Edits to a minibinder against an Apibacter TNT domain-containing protein

Target: MIPPNGGFIRKYSTVLKLPSKIDRYGGRIENGIFKDTGKYFGIDGASFESRALQNSVKDGFYNKYEILKDLPVVEGKAIPWFGQEGMGGQFLTDQGVSDLIKNGYIKRIN

Starting binder, 94 residues: NKELIKELEKLLDMFDKDFDENSKKFKYNLKKLGKHFSKKPYSEYAEIFKTVYDMVSFEDKKTGKYYPTKKHLKNLLKYFKDNFKEIIEELEKQ

Backbone model:
């Protein structure tokens, strides 16, 4: 079952600005190129359990991103889900990671 | 709405005094709370309360794989209790 309210306890519209950093578990390699269509990000460095993600995601790709220009997001705390504590800060964008990079909103900074 | 606030305070009192997520009485009062939110421009919060009701009313998942654990559900409900006044203030500004 998918968490309600987009996975947020409460939702707020806000703008992420320079020099913010955010991170995310997600993405894959396609033809030697990293691609990620996901739209959810976490607070940089927050514990995995606070993100309310499936444990299988923990072993996958993890990247940090730097905000390059003002990025409108939905912000709020994650509903406990997938047997995880949740309650960590998260951000939802209207574009996937690859598009955000392509359009100059963020860059990967591992 | 003063009536809604009184009903919310009453339910929060029950969380403190008689919290039992398996209780028929607790589930009934959660459903009643969701109905109050659904009648007003507070409908976005009604979704959250309805979802908590659905999670509690749905027979416990045998695995618990996709749902909050009992502990995590209790923490979520405590969050609502601790932040209740702030939530009401935000709703009244709309």
């Amino acid at each position: 079952m998918i968490p309600p309210n987009g996975g947020f306890i409460r939702k707020y519209s806000t703008v992420l600005k320079l020099p913010s950093k955010i991170d995310r578990y997600g993405g894959r390699i396609e033809n030697g190129i990293f691609k990620d269509t996901g739209k959810y990000f976490g607070i940089d460095g927050a514990s995995f359990e606070s993100r309310a993600l499936q444990n299988s995601v923990k072993d996958g790709f993890y990247n940090k991103y730097e905000i390059l220009k003002d990025l409108p997001v939905v912000e709020g705390k994650a509903i406990p889900w997938f047997g995880q504590e949740g309650m960590g800060g998260q951000f939802l964008t209207d574009q996937g990671v690859s598009d955000l990079i392509k359009n100059g909103y963020i860059k990967r900074i591992n | 709405n003063k009536e809604l606030i009184k009903e919310l305070e009453k339910l929060l009192d029950m969380f403190d005094k008689d919290f039992d997520e398996n209780s028929k009485k607790f589930k009934y009062n959660l459903k009643k709370l969701g109905k109050h939110f659904s009648k007003k421009p507070y409908s976005e919060y009604a979704e959250i309360f309805k979802t908590v009701y659905d999670m509690v009313s749905f027979e416990d998942k045998k695995t618990g794989k996709y749902y909050p654990t009992k502990k995590h559900l209790k923490n979520l409900l405590k969050y609502f209790k601790d932040n209740f006044k702030e939530i009401i203030e935000e709703l009244e500004k709309q």

All structures and binding effects here are computed, not measured, and may be mistaken.

1. Is the target predicted to be bound less tightly after the binder edits Glu47Ala/Met55Thr/Glu86Asp/Ile87Val? In the parent, the best design so far, Glu47 hydrogen-bonds to the backbone of target Asn5. Ile87 rests against target Arg10, Glu86 grazes it, and Met55 has no lasting contact.

Result: Yes, less tightly, by prediction. The mutant cannot be placed reliably on the target. Alanine's side chain cannot hydrogen-bond and valine has less reach, so both may contribute.

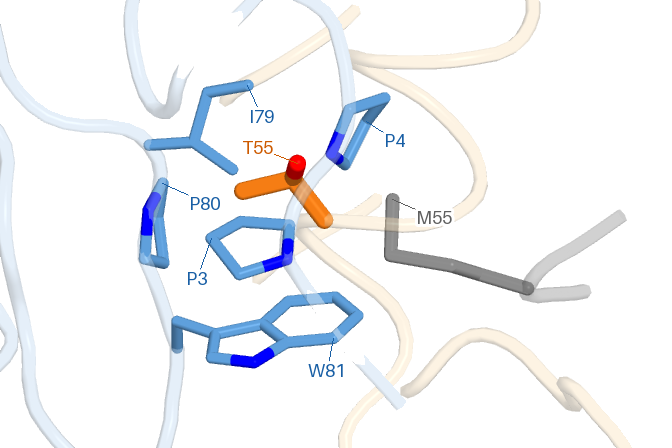
Met55Thr overlaid on the parent's pose near target Pro4, Ile79 and Trp81, with the old side chain gray, the new one orange and target residues blue. In every panel, a dashed line is a polar contact in that particular model; the text goes by what most predictions agree on, which may be fewer bonds.

2. If Glu47Gln/His72Asn/Ile87Leu were made, would predicted binding suffer? Besides the same contacts with target Asn5 and Arg10, this involves binder His72, which touches target Pro80, Gln84 and Glu85 and hydrogen-bonds to the Gln84 backbone.

Result: Yes, binding is predicted to suffer. No dependable pose emerges. Small, polar asparagine may cover this target loop poorly, though no edit is isolated.

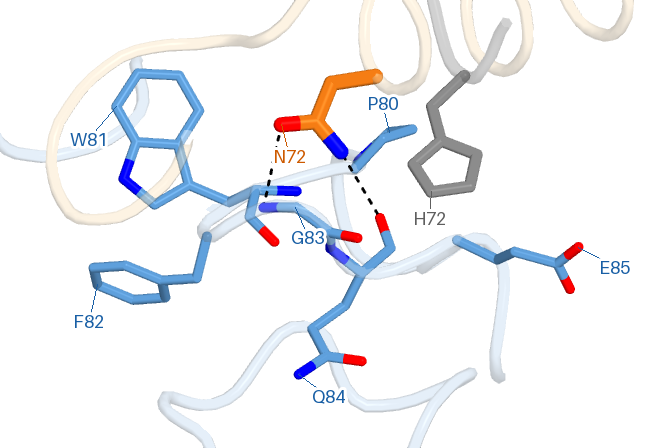
His72Asn beside target Pro80, Gln84 and Glu85.

3. Is Tyr67Asn/Glu86Leu/Glu90Pro a gain, a loss or a wash? Tyr67 lies against target Met1, and Glu86 skims target Arg10. Glu90 forms a salt bridge with that arginine and a hydrogen bond to target Tyr12.

Result: A predicted loss, with the pose left uncertain. The edits remove negative charge near the arginine, and proline may disrupt binder helix 4.

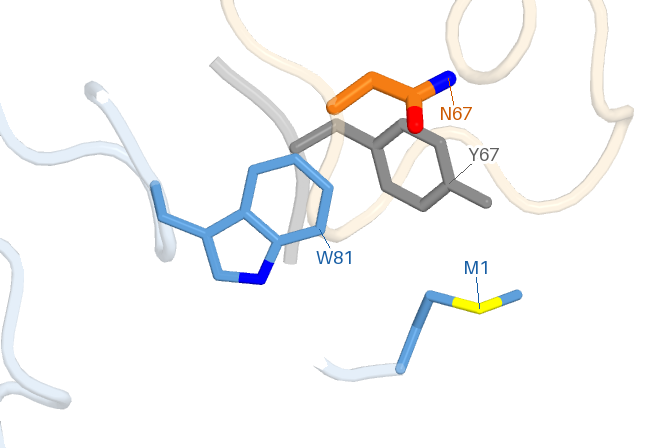
Tyr67Asn near target Met1 and Trp81.

4. Is Lys65Val/Tyr66Val/Tyr67Leu positive, negative or null for predicted affinity? In this binder loop, Lys65 brushes target Phe82 and Gly83, and Tyr67 meets target Met1. Tyr66 leans on target Phe82, with backbone hydrogen bonds to it and Trp81.

Result: Negative, most likely, by prediction. New contacts cannot be read with confidence. Adjacent beta-branched valines might bend the loop away from its backbone pairing.

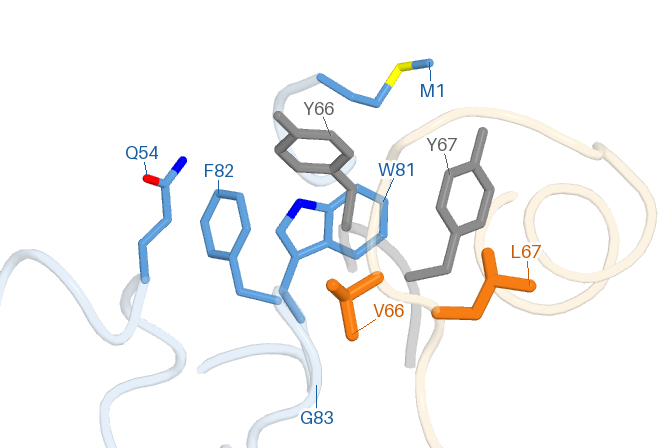
Tyr66Val/Tyr67Leu near target Met1, Trp81 and Phe82.

5. Is Glu47Ser/Ile48His/Pro68Leu/Glu90Trp an upgrade? Glu47 and Ile48 contact target Asn5, and Ile48 also touches target Ile9. Pro68 sits against target Pro80 and Trp81, while Glu90 pairs with target Arg10.

Result: No, a predicted downgrade, without a trustworthy pose. Losing proline's rigidity and making position 48 more polar are plausible costs.

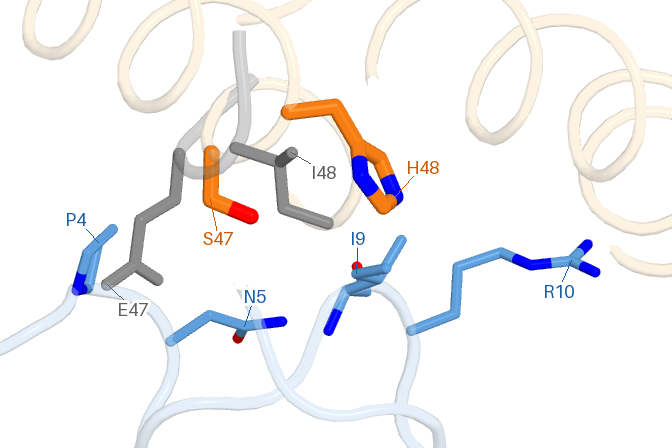
Ile48His/Glu47Ser overlaid on the parent's pose near target Asn5, Ile9 and Arg10.

6. What happens to modelled binding in the Tyr45Glu/Glu47Ser/Thr51Val mutant? Along binder helix 3, these residues contact target Arg10, Asn5 and Pro4, respectively.

Result: Predicted binding goes down, and the placement is unclear. Serine may be too short to reach its partner, and valine lacks threonine's hydroxyl.

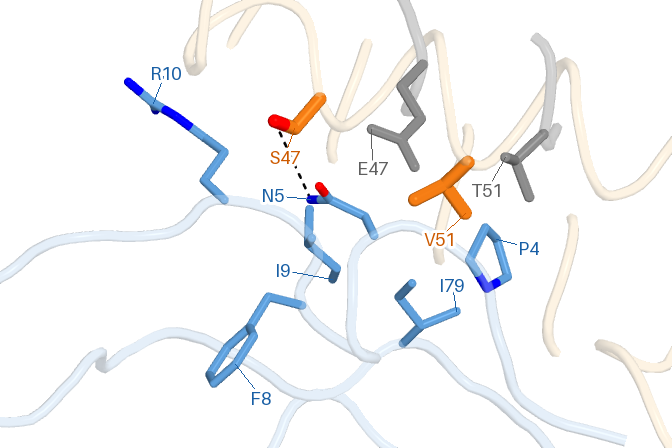
Thr51Val/Glu47Ser near target Pro4, Asn5 and Arg10.

7. Is the target expected to be bound less tightly after Glu47Asn/Gly64Ala/Tyr67Asn/Leu76His? Glu47 bonds to target Asn5, Gly64 just reaches target Gly83, Tyr67 touches target Met1, and Leu76 presses against target Ile9.

Result: Yes, less tightly, as modelled. The complex is poorly defined. Polar histidine probably suits the oily isoleucine less well than leucine does.

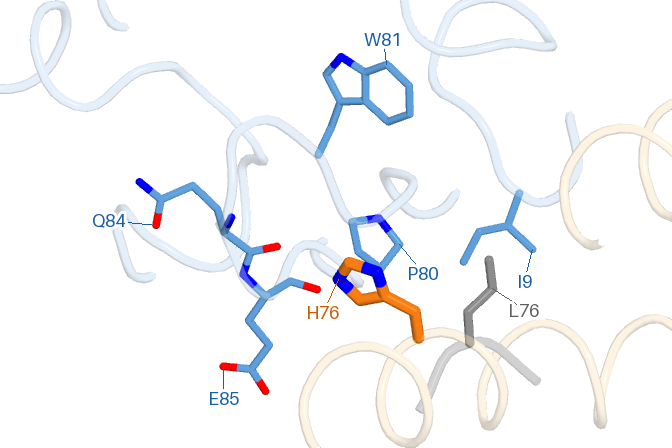
Leu76His overlaid on the parent's pose near target Ile9 and Pro80.

8. If Glu47Leu/Lys65Arg/Glu90Tyr were made, would computed binding suffer? Glu47 bonds to target Asn5, Glu90 bonds to target Arg10 and Tyr12, and Lys65 lightly touches target Phe82 and Gly83.

Result: Yes, it is expected to suffer, and no firm pose is found. Leucine's side chain offers no hydrogen bond, and the mutant is more positive, which may disfavor approach to the arginine.

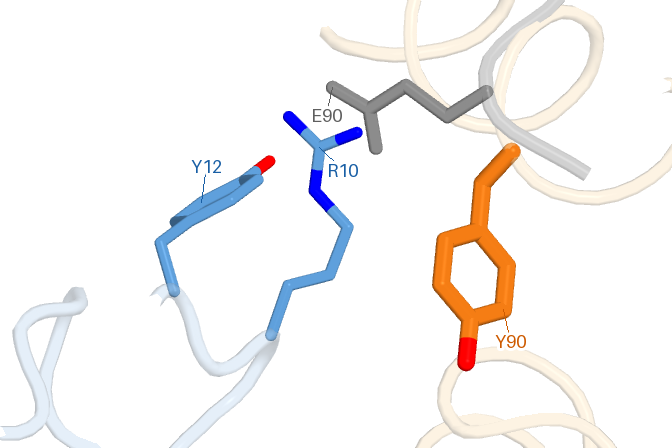
Glu90Tyr overlaid on the parent's pose near target Arg10 and Tyr12.

9. Is Lys65Ser/His72Tyr/Glu86Ala a gain, a loss or a wash? His72 nestles among target Pro80, Gln84 and Glu85. Lys65 has only glancing contact with target Phe82 and Gly83, as does Glu86 with target Arg10.

Result: A computed loss, with no reliable placement. Since the other positions hardly engage the target, tyrosine's bulk at 72 is a reasonable suspect.

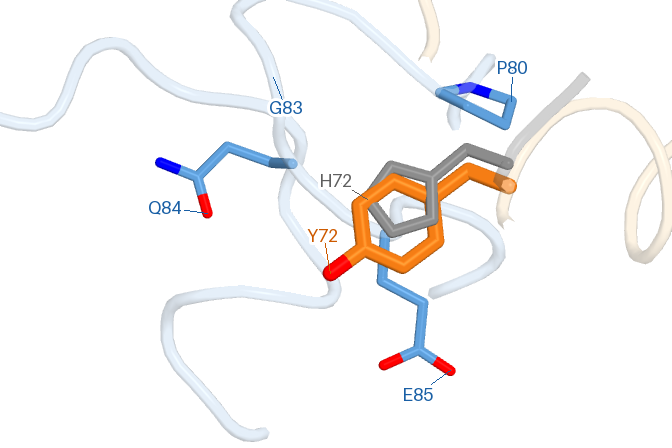
His72Tyr beside target Pro80, Gln84 and Glu85.

10. Is Tyr45Asn/Glu47Ala/His72Phe/Glu90Ala positive, negative or null for computed affinity? Tyr45 and Glu90 engage target Arg10, while Glu47 and His72 bond to the target backbone at Asn5 and Gln84, respectively.

Result: Negative, according to the prediction. The binding arrangement is unresolved. Several polar contacts are given up together, and another six-membered ring at 72 may fit poorly.

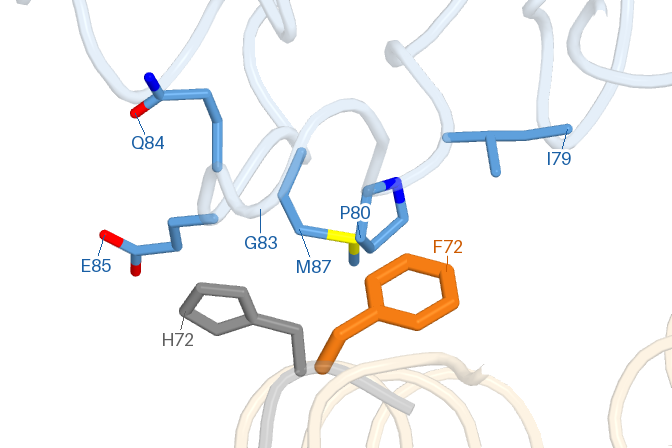
His72Phe overlaid on the parent's pose near target Pro80, Gln84 and Glu85.

11. Is Thr51Glu/Thr69Val/Glu86Ser an upgrade? Thr51 rests on target Pro4. Thr69 and Glu86 only skim target Gly83 and Arg10, respectively.

Result: No, a modelled downgrade, and the pose is doubtful. A longer, charged side chain may sit badly against the nonpolar proline ring.

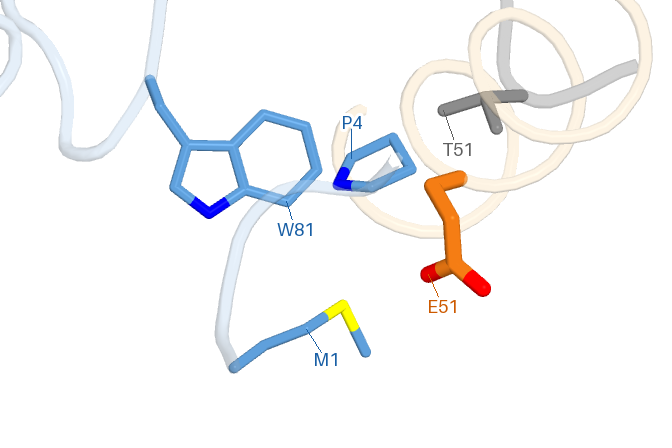
Thr51Glu near target Met1, Pro4 and Trp81.

12. What happens to modelled binding in the Glu47Gln/Tyr66Met/Phe80Tyr mutant? Glu47 bonds to the target Asn5 backbone, Tyr66 holds target Trp81 and Phe82, and Phe80 touches target Ile9.

Result: Predicted binding goes up sharply, and this mutant becomes the parent. Gln47 hydrogen-bonds to target Asn5 and the Lys11 backbone, and lies along Arg10 and Lys11. Tyr80 keeps its contact with target Ile9 and adds a hydrogen bond to that residue's backbone. Met66 has no persistent contact. The binder also shifts: its Glu44 gains a salt bridge to target Arg10 as Glu90 loses one, and its Ile87 leaves that arginine. Binder Ile48 moves from target Ile9 to Arg10, and binder Thr51 meets target Asn5. The new amide and hydroxyl plausibly anchor exposed target backbone. Glu47Gln also appeared in mutant 2, however, so its value seems to depend on the accompanying edits.

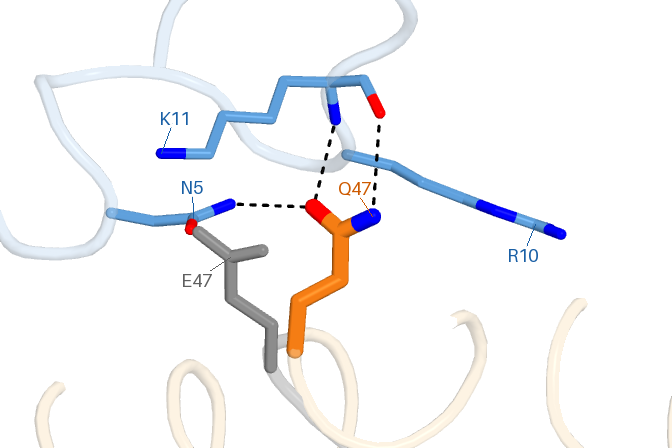
Glu47Gln near target Asn5, Arg10 and Lys11, with the two binders superimposed.

13. Is the target predicted to be bound less tightly after Lys27Leu/Gln47Glu/Asp54Gln/Tyr80Phe? Gln47 bonds to target Asn5 and Lys11, and Tyr80 to target Ile9. Asp54 touches target Pro4, while Lys27 has no regular partner.

Result: Yes, far less tightly, by prediction, and the pose becomes unreliable. Removing the amide and hydroxyl donors probably undoes the anchoring, although the other edits could contribute.

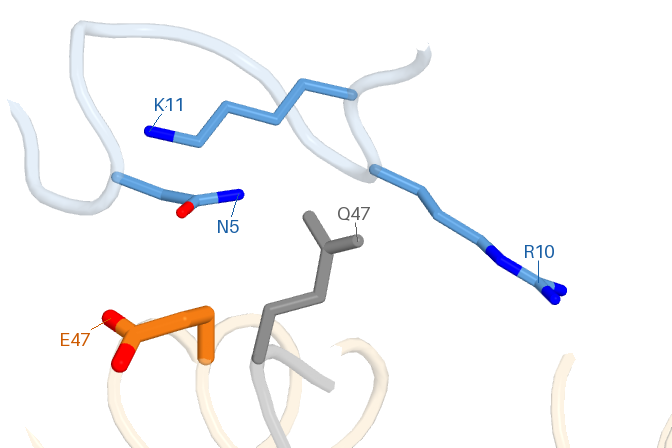
Gln47Glu overlaid on the parent's pose near target Asn5, Arg10 and Lys11.

14. If Gln47Trp/His72Thr/Tyr79Trp/Tyr80Trp were made, would binding be expected to suffer? Gln47 and Tyr80 bond to the target backbone at Lys11 and Ile9. His72 contacts target Pro80, Gln84 and Glu85, and Tyr79 spans target Ile9, Lys77 and Met87.

Result: Yes, predicted binding suffers badly. No convincing complex emerges. The bulky tryptophans may crowd the surface and fail to reproduce the hydrogen bonds.

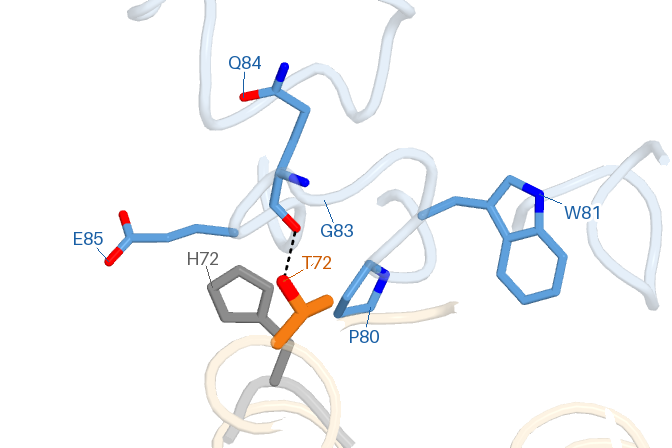
His72Thr beside target Pro80, Gln84 and Glu85.

15. Is Glu44Asp/Phe58Met/Thr69Ser/His72Leu a gain, a loss or a wash? Glu44 pairs with target Arg10, Phe58 touches target Met1 and Trp81, and Thr69 grazes target Gly83. His72 contacts target Pro80, Gln84 and Glu85, bonding to the Gln84 backbone.

Result: A predicted gain, and this mutant becomes the parent. Asp44 keeps the salt bridge, and Met58 adds target Pro4 to the earlier contacts. Ser69 has no consistent partner, Leu72 touches only target Glu85, and binder Asn83 and Glu86 lose their bonds to target Arg10. Flexible methionine may fit the nonpolar patch better, but with so much lost, the contacts do not fully explain the gain.

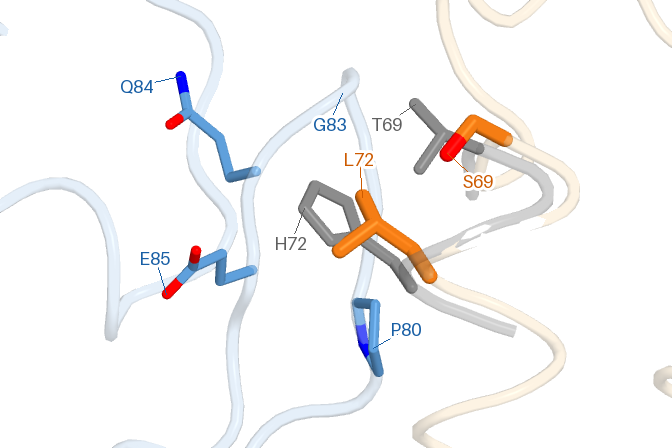
His72Leu/Thr69Ser near target Pro80, Gly83, Gln84 and Glu85.

16. Is Gln47Asn/Thr51Val/Met55Gln/Lys65Arg positive, negative or null for predicted affinity? Gln47 and Thr51 hydrogen-bond to target Asn5, and Gln47 also reaches target Arg10 and Lys11. Met55 lies against target Pro4, Ile79 and Trp81, while Lys65 brushes target Phe82 and Gly83.

Result: Strongly negative, as computed, with no dependable pose. Any of three changes could matter: asparagine's shorter reach, valine's missing hydroxyl, or polar glutamine on a greasy patch.

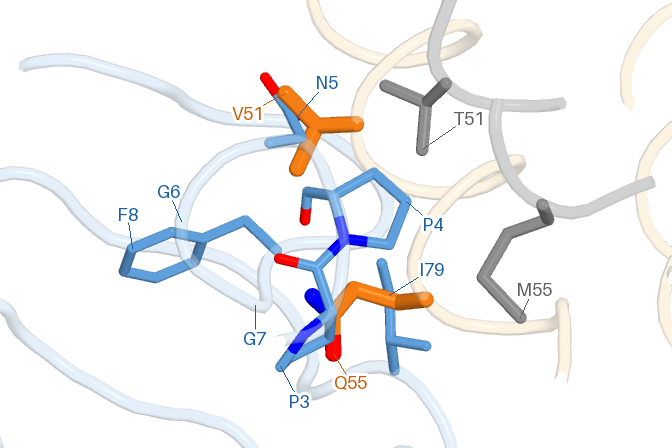
Met55Gln/Thr51Val overlaid on the parent's pose near target Pro4, Asn5 and Ile79.

The best design is mutant 15, which carries forward Glu47Gln/Tyr66Met/Phe80Tyr and adds Glu44Asp/Phe58Met/Thr69Ser/His72Leu. It is predicted to bind far better than the starting binder, with a confidently modelled interface.

Final binder: NKELIKELEKLLDMFDKDFDENSKKFKYNLKKLGKHFSKKPYSDYAQIFKTVYDMVSMEDKKTGKMYPSKKLLKNLLKYYKDNFKEIIEELEKQ

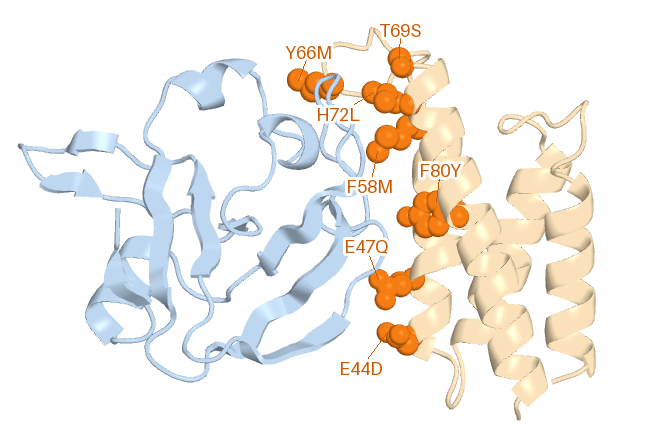
The whole final complex, with the target pale blue, the binder pale orange and side chains that differ from the start as orange spheres.

Around target Asn5 to Lys11, the predictions favor well-placed hydrogen bonds. Binder Gln47 and Thr51 hold Asn5, while Gln47 and Tyr80 reach the target backbone at Lys11 and Ile9. Target Arg10 takes an acidic partner at binder position 44, with binder Tyr45 and Ile48 alongside.

Elsewhere they favor nonpolar coverage. Binder Met55 and Met58 cover target Pro4 and Trp81, and binder Leu76 and Tyr79 flank target Ile9. Binder Met66, Tyr67 and Pro68 all meet target Trp81, and in the final model Met66 pairs backbones with target Phe82. At binder position 72, leucine is accommodated, so histidine's hydrogen bond appears dispensable.

The predictions discourage shortening or greatly enlarging Gln47, removing the hydroxyls at binder positions 51 and 80, placing larger rings at 72, 79 or 80, and putting polar side chains at 55 or 76. Every mutant combines several edits, so these preferences remain inferences about individual positions.